An aspartate sits in the middle of an acidic loop on the target, a DUF2750 domain-containing protein from Aeromonadaceae, and a run of serines in the starting nanobody hydrogen-bonds to it. The site also takes in tryptophans and a helical stretch lined with glutamates. All structures and binding effects here are model predictions, and experiments might show otherwise.

Target sequence: MTDHTELHIPEKFITEVKDSGVLWGLQVEDEWVVCDSSDDDAVDVMPLWSSERAAKLLCCDEWKDYEPAAIPLDEFYDEWVNELHADGVLIGVEWDETLSGAEVEVMDFARALSHFE

Starting nanobody: QVQLVETGGGLVQPGGSLRLSCTASGFTFSSYYMNWVRQAPGKGLEWLSLISSSKLTISYADSVKGRFTISRDNAKNTLYLQMNSLQPDDTAVYFCARNGPLNTEPGLGALRHWGQGTQVTVSS

Folding the sequences together gives this model.
Amino acid sequence: MTDHTELHIPEKFITEVKDSGVLWGLQVEDEWVVCDSSDDDAVDVMPLWSSERAAKLLCCDEWKDYEPAAIPLDEFYDEWVNELHADGVLIGVEWDETLSGAEVEVMDFARALSHFE
Amino acid sequence: QVQLVETGGGLVQPGGSLRLSCTASGFTFSSYYMNWVRQAPGKGLEWLSLISSSKLTISYADSVKGRFTISRDNAKNTLYLQMNSLQPDDTAVYFCARNGPLNTEPGLGALRHWGQGTQVTVSS
Repeated sequence: MTDHTELHIPEKFITEVKDSGVLWGLQVEDEWVVCDSSDDDAVDVMPLWSSERAAKLLCCDEWKDYEPAAIPLDEFYDEWVNELHADGVLIGVEWDETLSGAEVEVMDFARALSHFE
Repeated sequence: QVQLVETGGGLVQPGGSLRLSCTASGFTFSSYYMNWVRQAPGKGLEWLSLISSSKLTISYADSVKGRFTISRDNAKNTLYLQMNSLQPDDTAVYFCARNGPLNTEPGLGALRHWGQGTQVTVSS
């Protein structure tokens, strides 16, 4: 059963992030990957992963020059959430190499992570 | 807690040089664009310079280009401003400031956290 709105953030993702205290994005030369939503090309999505290894799988093709980069979870709450929300940027959750995965409002994403405290 | 602490200000004669430092804590310094800003007595804020964490992007306001040099040491969480050929109109409080996490734009609008400032006075 896959629920696009209620299960778009897997519990395993949440557990791994809370255990490590770190989110992973892709970065090169101070630029983070932000791409178009698959549903609306006027909407930006920042893909994030629960581990360096999961993010590294995406460093191919158009993202081959990027590397995984850590965002400490406390810094994410303190600095990133408000900026991403203000810019209308969605979170791409744990995408695989097909660039398939959920796209979630940042406030919902942050709430899901803090709810399991 | 984000903290930016400027040091190195003081009194200097026209034509002199001064080096400012800004020590950062409470965030991943190596992930953010850093800036210098100043405020002369009775004037508004003036953005001066920006440096990216990778050092590949450095920008200066026209008023200081060629005289001031921004740099950083990510291992020491420290931002620097080397000021040469100082003139009386460089007298100001100088602030260290940090961009928001995705913002790479120069200028005051991108700045999210500020230090307390350090006074630089250029006078005979």

Numbering is sequential along each chain and follows no antibody scheme. At the start, the binder's CDR1 meets target Glu75, CDR2 holds the loop aspartate, Asp30, and CDR3 lies against target Trp32, Glu79, Trp80 and Glu83. Each round mutates the current lead, initially this nanobody, and is compared with it.

Round 1 combines Y33R, S53H and R98H. Binder Tyr33 rests against target Asp30, Ser53 hydrogen-bonds to it, and Arg98 forms a salt bridge with target Glu79. Predicted binding is much weaker, and the mutations are dropped. The model cannot place the variant reliably, so there are no new contacts to read. The loss of arginine's charge is a plausible cause, though any of the three changes could contribute.

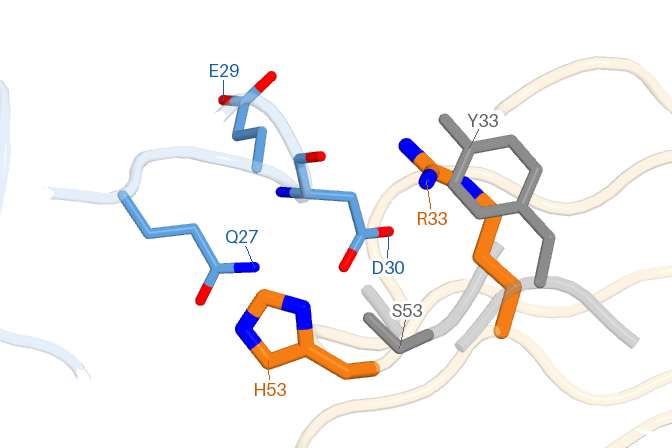
Binder mutations S53H and Y33R near target Gln27, Glu29 and Asp30, with old side chains in gray, new ones in orange and target residues in blue. Throughout, dashed lines are the polar contacts of just the one model drawn; some don't hold up in repeat predictions, and the text doesn't count them.

Round 2 tries Y33R with S54K and R98W. Binder Ser54 hydrogen-bonds to target Asp30 and leans on Glu29, while the binder's Tyr33 and Arg98 meet target Asp30 and Glu79, respectively. By the model, the variant is far less likely to bind. Its pose is uncertain. Adding positive charge near the acidic loop apparently does not make up for the specific interactions removed.

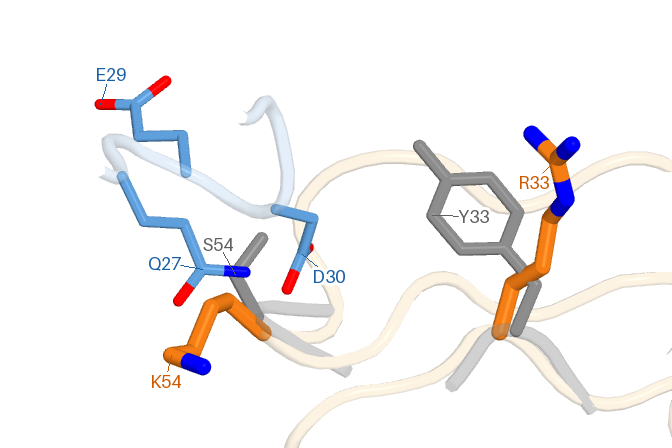
Y33R and S54K, overlaid on the earlier pose, with target Gln27, Glu29 and Asp30.

In round 3 the mutations are T28H and S54R. Binder Thr28 and Ser54 each hydrogen-bond through backbone and side chain, to target Glu75 and Asp30 respectively. Predicted binding weakens sharply, and no dependable complex emerges. Both mutations replace a small hydroxyl residue with a larger one, which may prevent a close approach to the carboxylates.

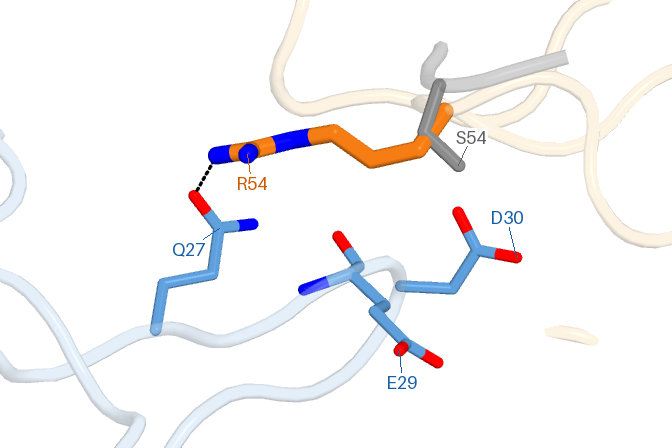
S54R beside target Gln27, Glu29 and Asp30.

Round 4 brings together S54Y, R98I and L102Y. Binder Ser54 holds the target's acidic loop, Arg98 pairs with target Glu79, and Leu102 nestles against target Trp32 and Trp80. The model rates this variant much less likely to bind and finds no settled placement for it. Hydrogen bonding, charge pairing and nonpolar packing are all altered at once, so their effects cannot be separated.

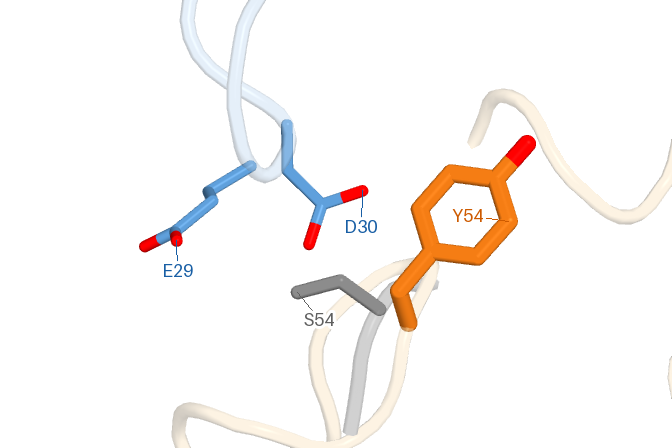
S54Y, superimposed on the earlier pose, with target Glu29 and Asp30.

Round 5 makes S54R, T104S and E105G. Of these binder residues, only Ser54 has steady partners, target Glu29 and Asp30. Predicted binding is weaker, and the starting design remains the current lead. No trustworthy pose is available. Since the serine is the only direct contact changed, its loss is the natural suspect, although the other mutations could reshape CDR3.

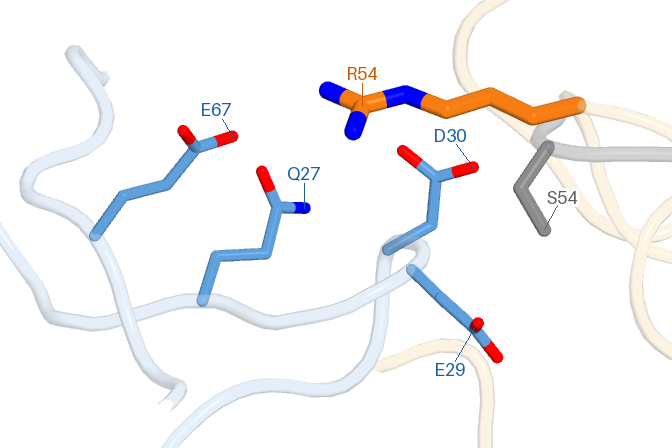
S54R with target Gln27, Glu29, Asp30 and Glu67.

Round 6 tests R98H alone, replacing the binder arginine that bridges to target Glu79. The result is far weaker predicted binding, with no well-defined complex. This mutation is thus enough for a large loss. Histidine is shorter than arginine and mostly uncharged at neutral pH, so it probably cannot sustain the salt bridge.

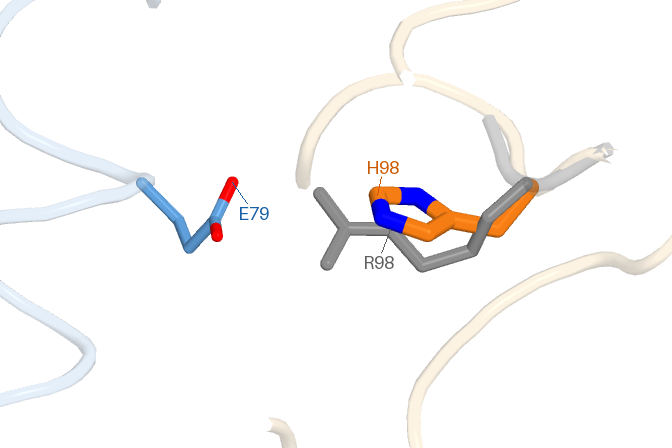
R98H, overlaid on the earlier pose, with target Glu79.

Round 7 pairs L56K with P101V. Binder Leu56 lies against target Glu29, and Pro101 against target Glu79, Trp80 and Glu83. This variant is far more likely to bind, by the model, and becomes the current lead with both mutations.

Binder Val101 keeps the proline's packing partners and adds a backbone hydrogen bond to target Glu83, while Lys56 only grazes target Asp30. Elsewhere, binder Thr104 gains contact with target Glu31, Ser54 leaves target Glu29, and Arg112 loses its salt bridge to target Glu83. Unlike proline, valine has a backbone NH to offer a carboxylate. That could explain the gain, but neither mutation is tested alone.

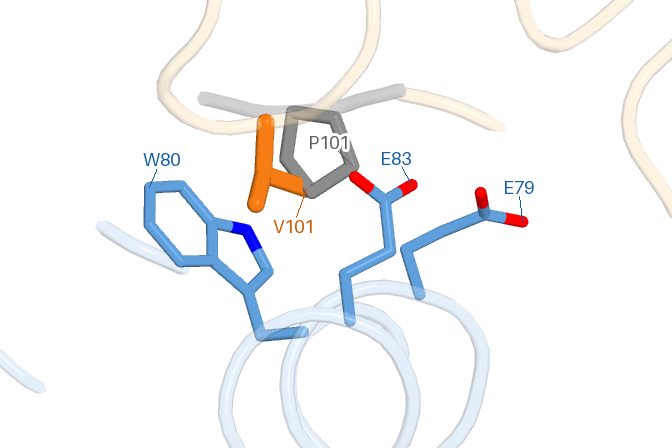
P101V among target Glu79, Trp80 and Glu83.

Round 8 introduces S52Q, at a binder serine that touches and hydrogen-bonds to target Asp30. Predicted binding falls steeply. The glutamine bonds to target Glu29 and Asp30, and binder Tyr33 and Ser53 gain hydrogen bonds to the same loop. However, binder Ser54 loses its bonds to target Asp30, and Thr104 parts from target Glu31. The longer side chain seems to disturb a close-fitting arrangement that the new bonds do not replace.

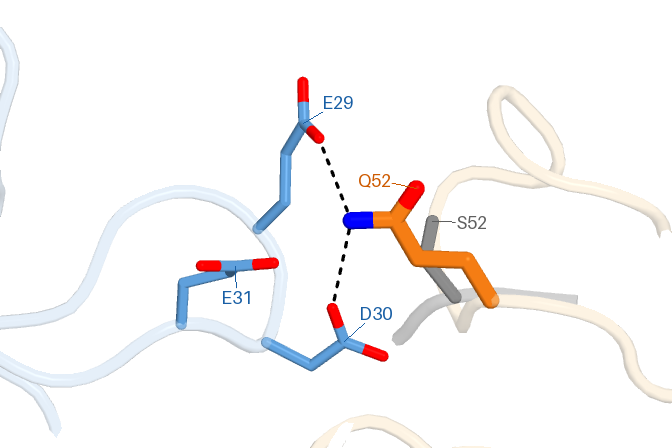
S52Q next to target Glu29, Asp30 and Glu31.

Round 9 makes T28I and G100A. Binder Thr28 hydrogen-bonds to target Glu75, and Gly100 just brushes target Glu83. Binding becomes much less likely in the model, which leaves the pose unresolved. Isoleucine lacks threonine's hydroxyl, as does the histidine of round 3, and alanine may restrict the CDR3 backbone. Either could be responsible.

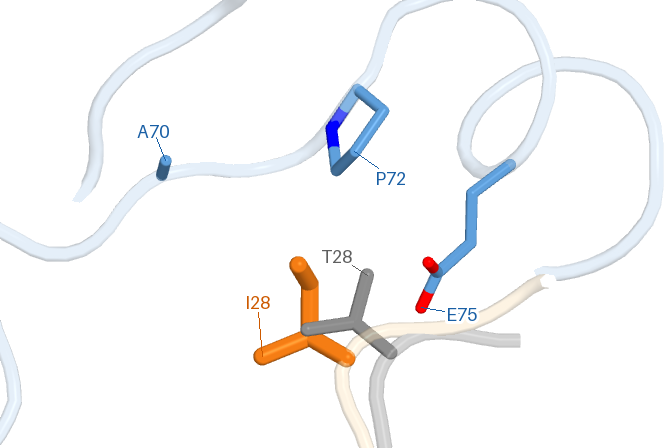
T28I near target Ala70, Pro72 and Glu75.

Round 10 is S31W, at a binder serine in faint contact with target Trp32. Predicted binding is much weaker than for the current lead. The new tryptophan spreads over target Trp32, Ala70, Ile71, Pro72, Glu75 and Trp80. Binder Lys56 also gains a salt bridge to target Glu29, while Thr104 loses touch with target Glu31. These mostly added contacts do not explain the loss.

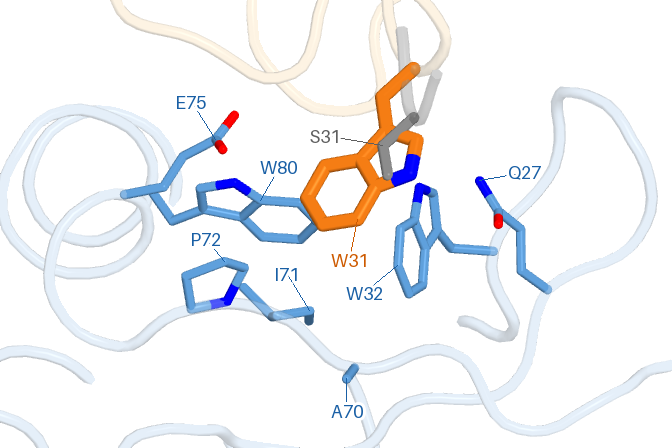
S31W with target Gln27, Trp32, Ala70, Ile71, Pro72, Glu75 and Trp80.

Round 11 tests R98E. In the current lead, binder Arg98 forms salt bridges with both target Glu79 and Glu83. The model finds the variant far less likely to bind and cannot position it with confidence. A carboxylate facing these glutamates would be expected to turn attraction into repulsion.

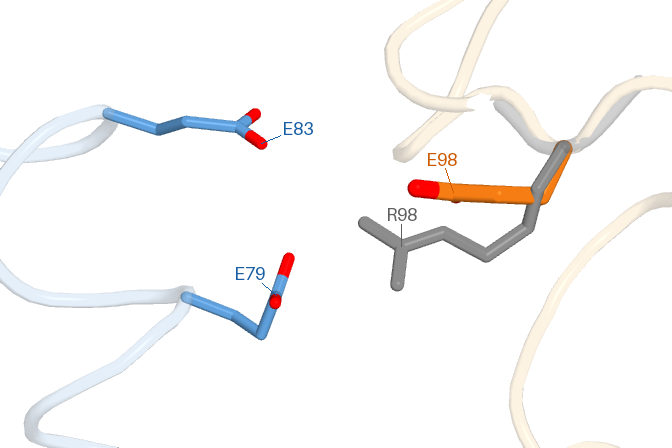
R98E, set onto the earlier pose, with target Glu79 and Glu83.

Round 12 combines R98S and R112W. Binder Arg98 pairs with target Glu79 and Glu83, and Arg112 rests against the latter. Predicted binding drops a long way, so the round 7 design stays in place. There is no reliable structure to inspect, but removing two positive charges probably leaves CDR3 poorly matched to the acidic helical surface.

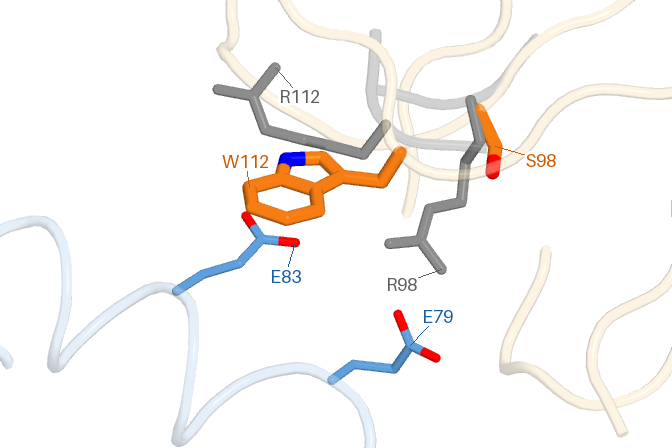
R98S and R112W, overlaid on the earlier pose, with target Glu79 and Glu83.

Round 13 introduces S53F. Binder Ser53, hydrogen-bonded to target Asp30 at the start, makes only marginal contact with it in the current lead. Predicted binding is stronger, and the mutation is carried forward.

Phe53 lies against target Gln27, Asp30, Glu31 and Trp32, and its backbone hydrogen-bonds to Asp30. Binder Ser31 also gains a hydrogen bond to target Gln27 and closer packing with Trp32. The ring likely fills space that serine leaves open: even an acidic loop offers carbon surface, especially beside a tryptophan.

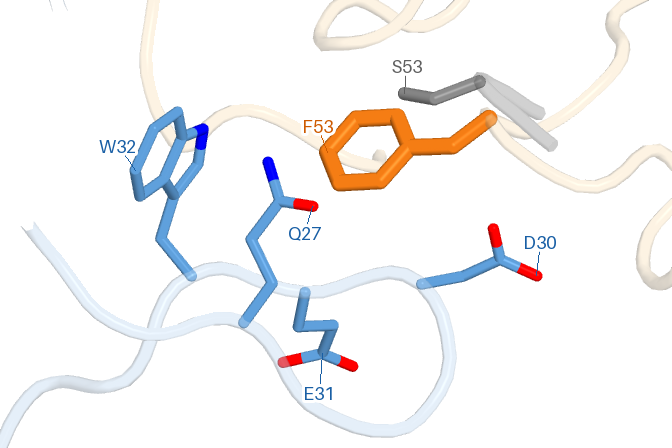
S53F with target Gln27, Asp30, Glu31 and Trp32.

Round 14 makes L102H. Binder Leu102 now sits among target Trp32, Val34, Trp80 and Leu84. The variant is much less likely to bind, by the model, and has no clear pose. This patch is hydrophobic, and burying a polar imidazole there probably costs hydration without supplying suitable partners.

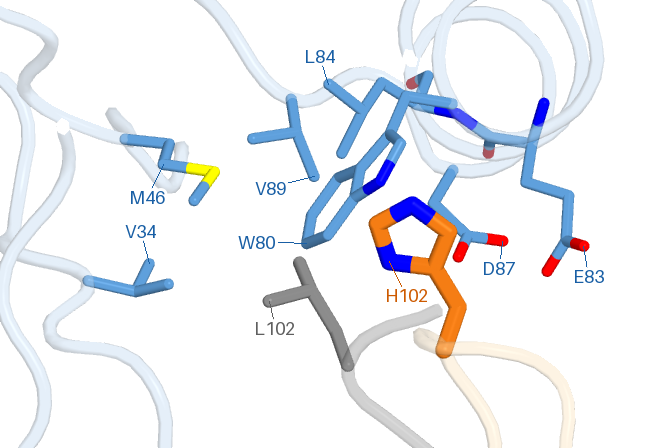
L102H, superimposed on the earlier pose, with target Val34, Met46, Trp80, Glu83, Leu84, Asp87 and Val89.

Round 15 applies F53K, K56R and V101S. Binder Phe53 covers target Gln27 and the adjoining loop, Lys56 skims target Asp30, and Val101 contacts target Glu79, Trp80 and Glu83. Much weaker predicted binding follows, and the complex is poorly defined. Trading two nonpolar side chains for polar ones may sacrifice packing, though the individual effects are unknown.

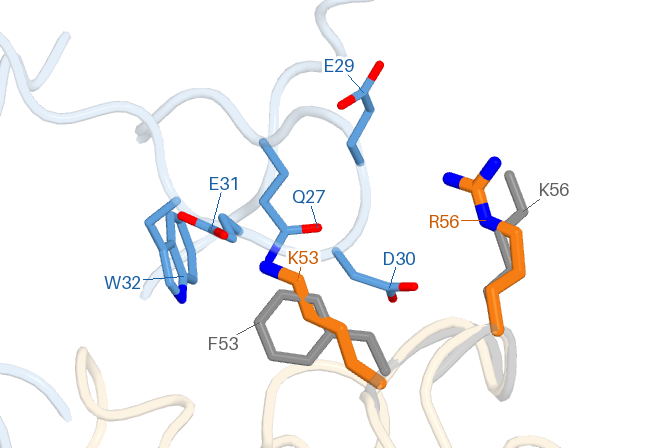
F53K and K56R, overlaid on the earlier pose, with target Gln27, Glu29, Asp30, Glu31 and Trp32.

Round 16 applies S31N, K55G and T57H. Binder Ser31 hydrogen-bonds to target Gln27 and touches Trp32, whereas binder Lys55 and Thr57 have no steady partners. The model judges the variant more likely to bind, and it becomes the current lead.

Asn31 retains the serine's contacts and adds a hydrogen bond to the backbone of target Ala70. Binder Gly55 and His57 only brush the acidic loop. Binder Leu102 gains contact with target Val89, while His113 loses packing against target Glu79. A modest polar side chain may suit position 31 better than the bulky tryptophan of round 10, but the gain belongs to the three mutations together.

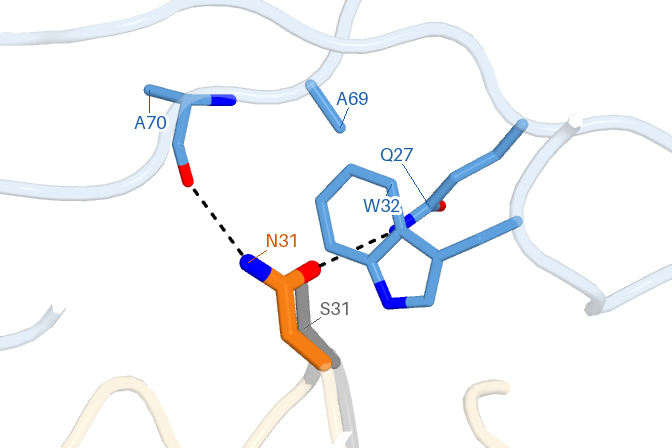
S31N near target Gln27, Trp32, Ala69 and Ala70.

Round 17 pairs F27R with R98N. Binder Phe27 scarcely reaches target Glu75, and Arg98 bridges target Glu79 and Glu83. Predicted binding is far weaker, and neither mutation is kept. The model gives no firm placement. A short, neutral asparagine cannot form salt bridges, a likely cause that fits the other replacements at position 98, although F27R may contribute.

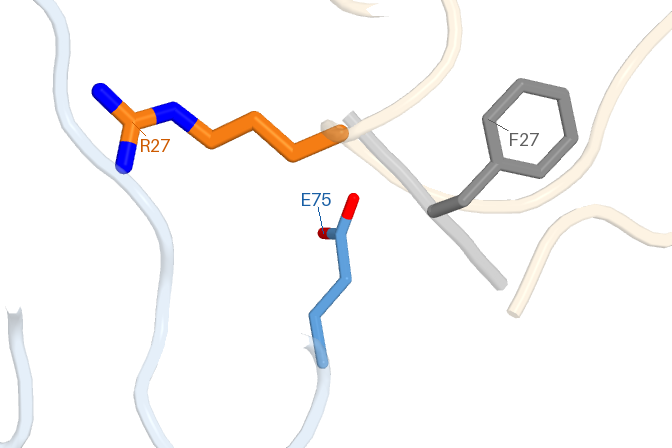
F27R, set onto the earlier pose, with target Glu75.

The best design in the series is that of round 16, with far stronger predicted binding than the start. It carries S31N, S53F, K55G, L56K, T57H and P101V.

Final nanobody: QVQLVETGGGLVQPGGSLRLSCTASGFTFSNYYMNWVRQAPGKGLEWLSLISFSGKHISYADSVKGRFTISRDNAKNTLYLQMNSLQPDDTAVYFCARNGVLNTEPGLGALRHWGQGTQVTVSS

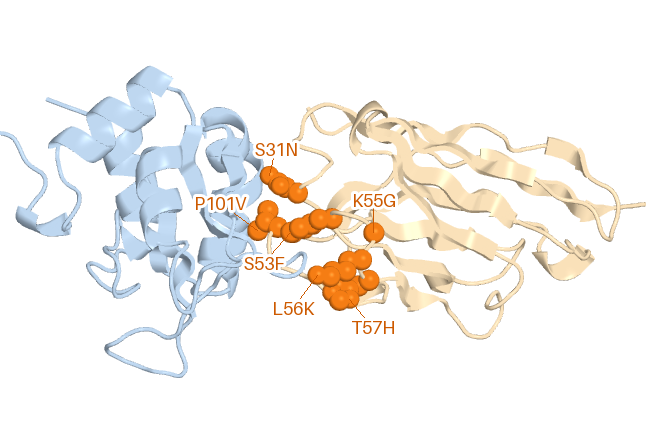
The whole final complex, with the target in pale blue, the binder in pale orange and side chains that differ from the start as orange spheres.

Against this target, the predictions favor precisely placed charge beside nonpolar packing. In CDR3 that means arginine at 98, facing target Glu79 and Glu83, and leucine at 102, in the patch formed by target Trp32, Val34, Met46, Trp80, Leu84 and Val89. Valine at 101, favored together with Lys56, offers both packing and a backbone hydrogen bond to target Glu83. Binder Arg112 and His113 support the same helical face.

In CDR2, the model prefers serines at 52 and 54 to hold target Asp30, with phenylalanine between them to cover the neighboring surface. In CDR1, the best design keeps the hydroxyls of Thr28 and Tyr32 on target Glu75, and its Asn31 reaches target Gln27 and the backbone of Ala70. The preferences at 28 and 54, and for Asn31, rest on combined mutations and are less certain, and binder Tyr32 is never varied.

The predictions argue against replacing binder Arg98, putting polar histidine at 102, lengthening Ser52 to glutamine or placing tryptophan at 31. Every variant with a larger residue at 54 also fares worse, even when that residue is positive. On this acidic site, neither extra positive charge nor a wider spread of contacts reliably strengthens predicted binding.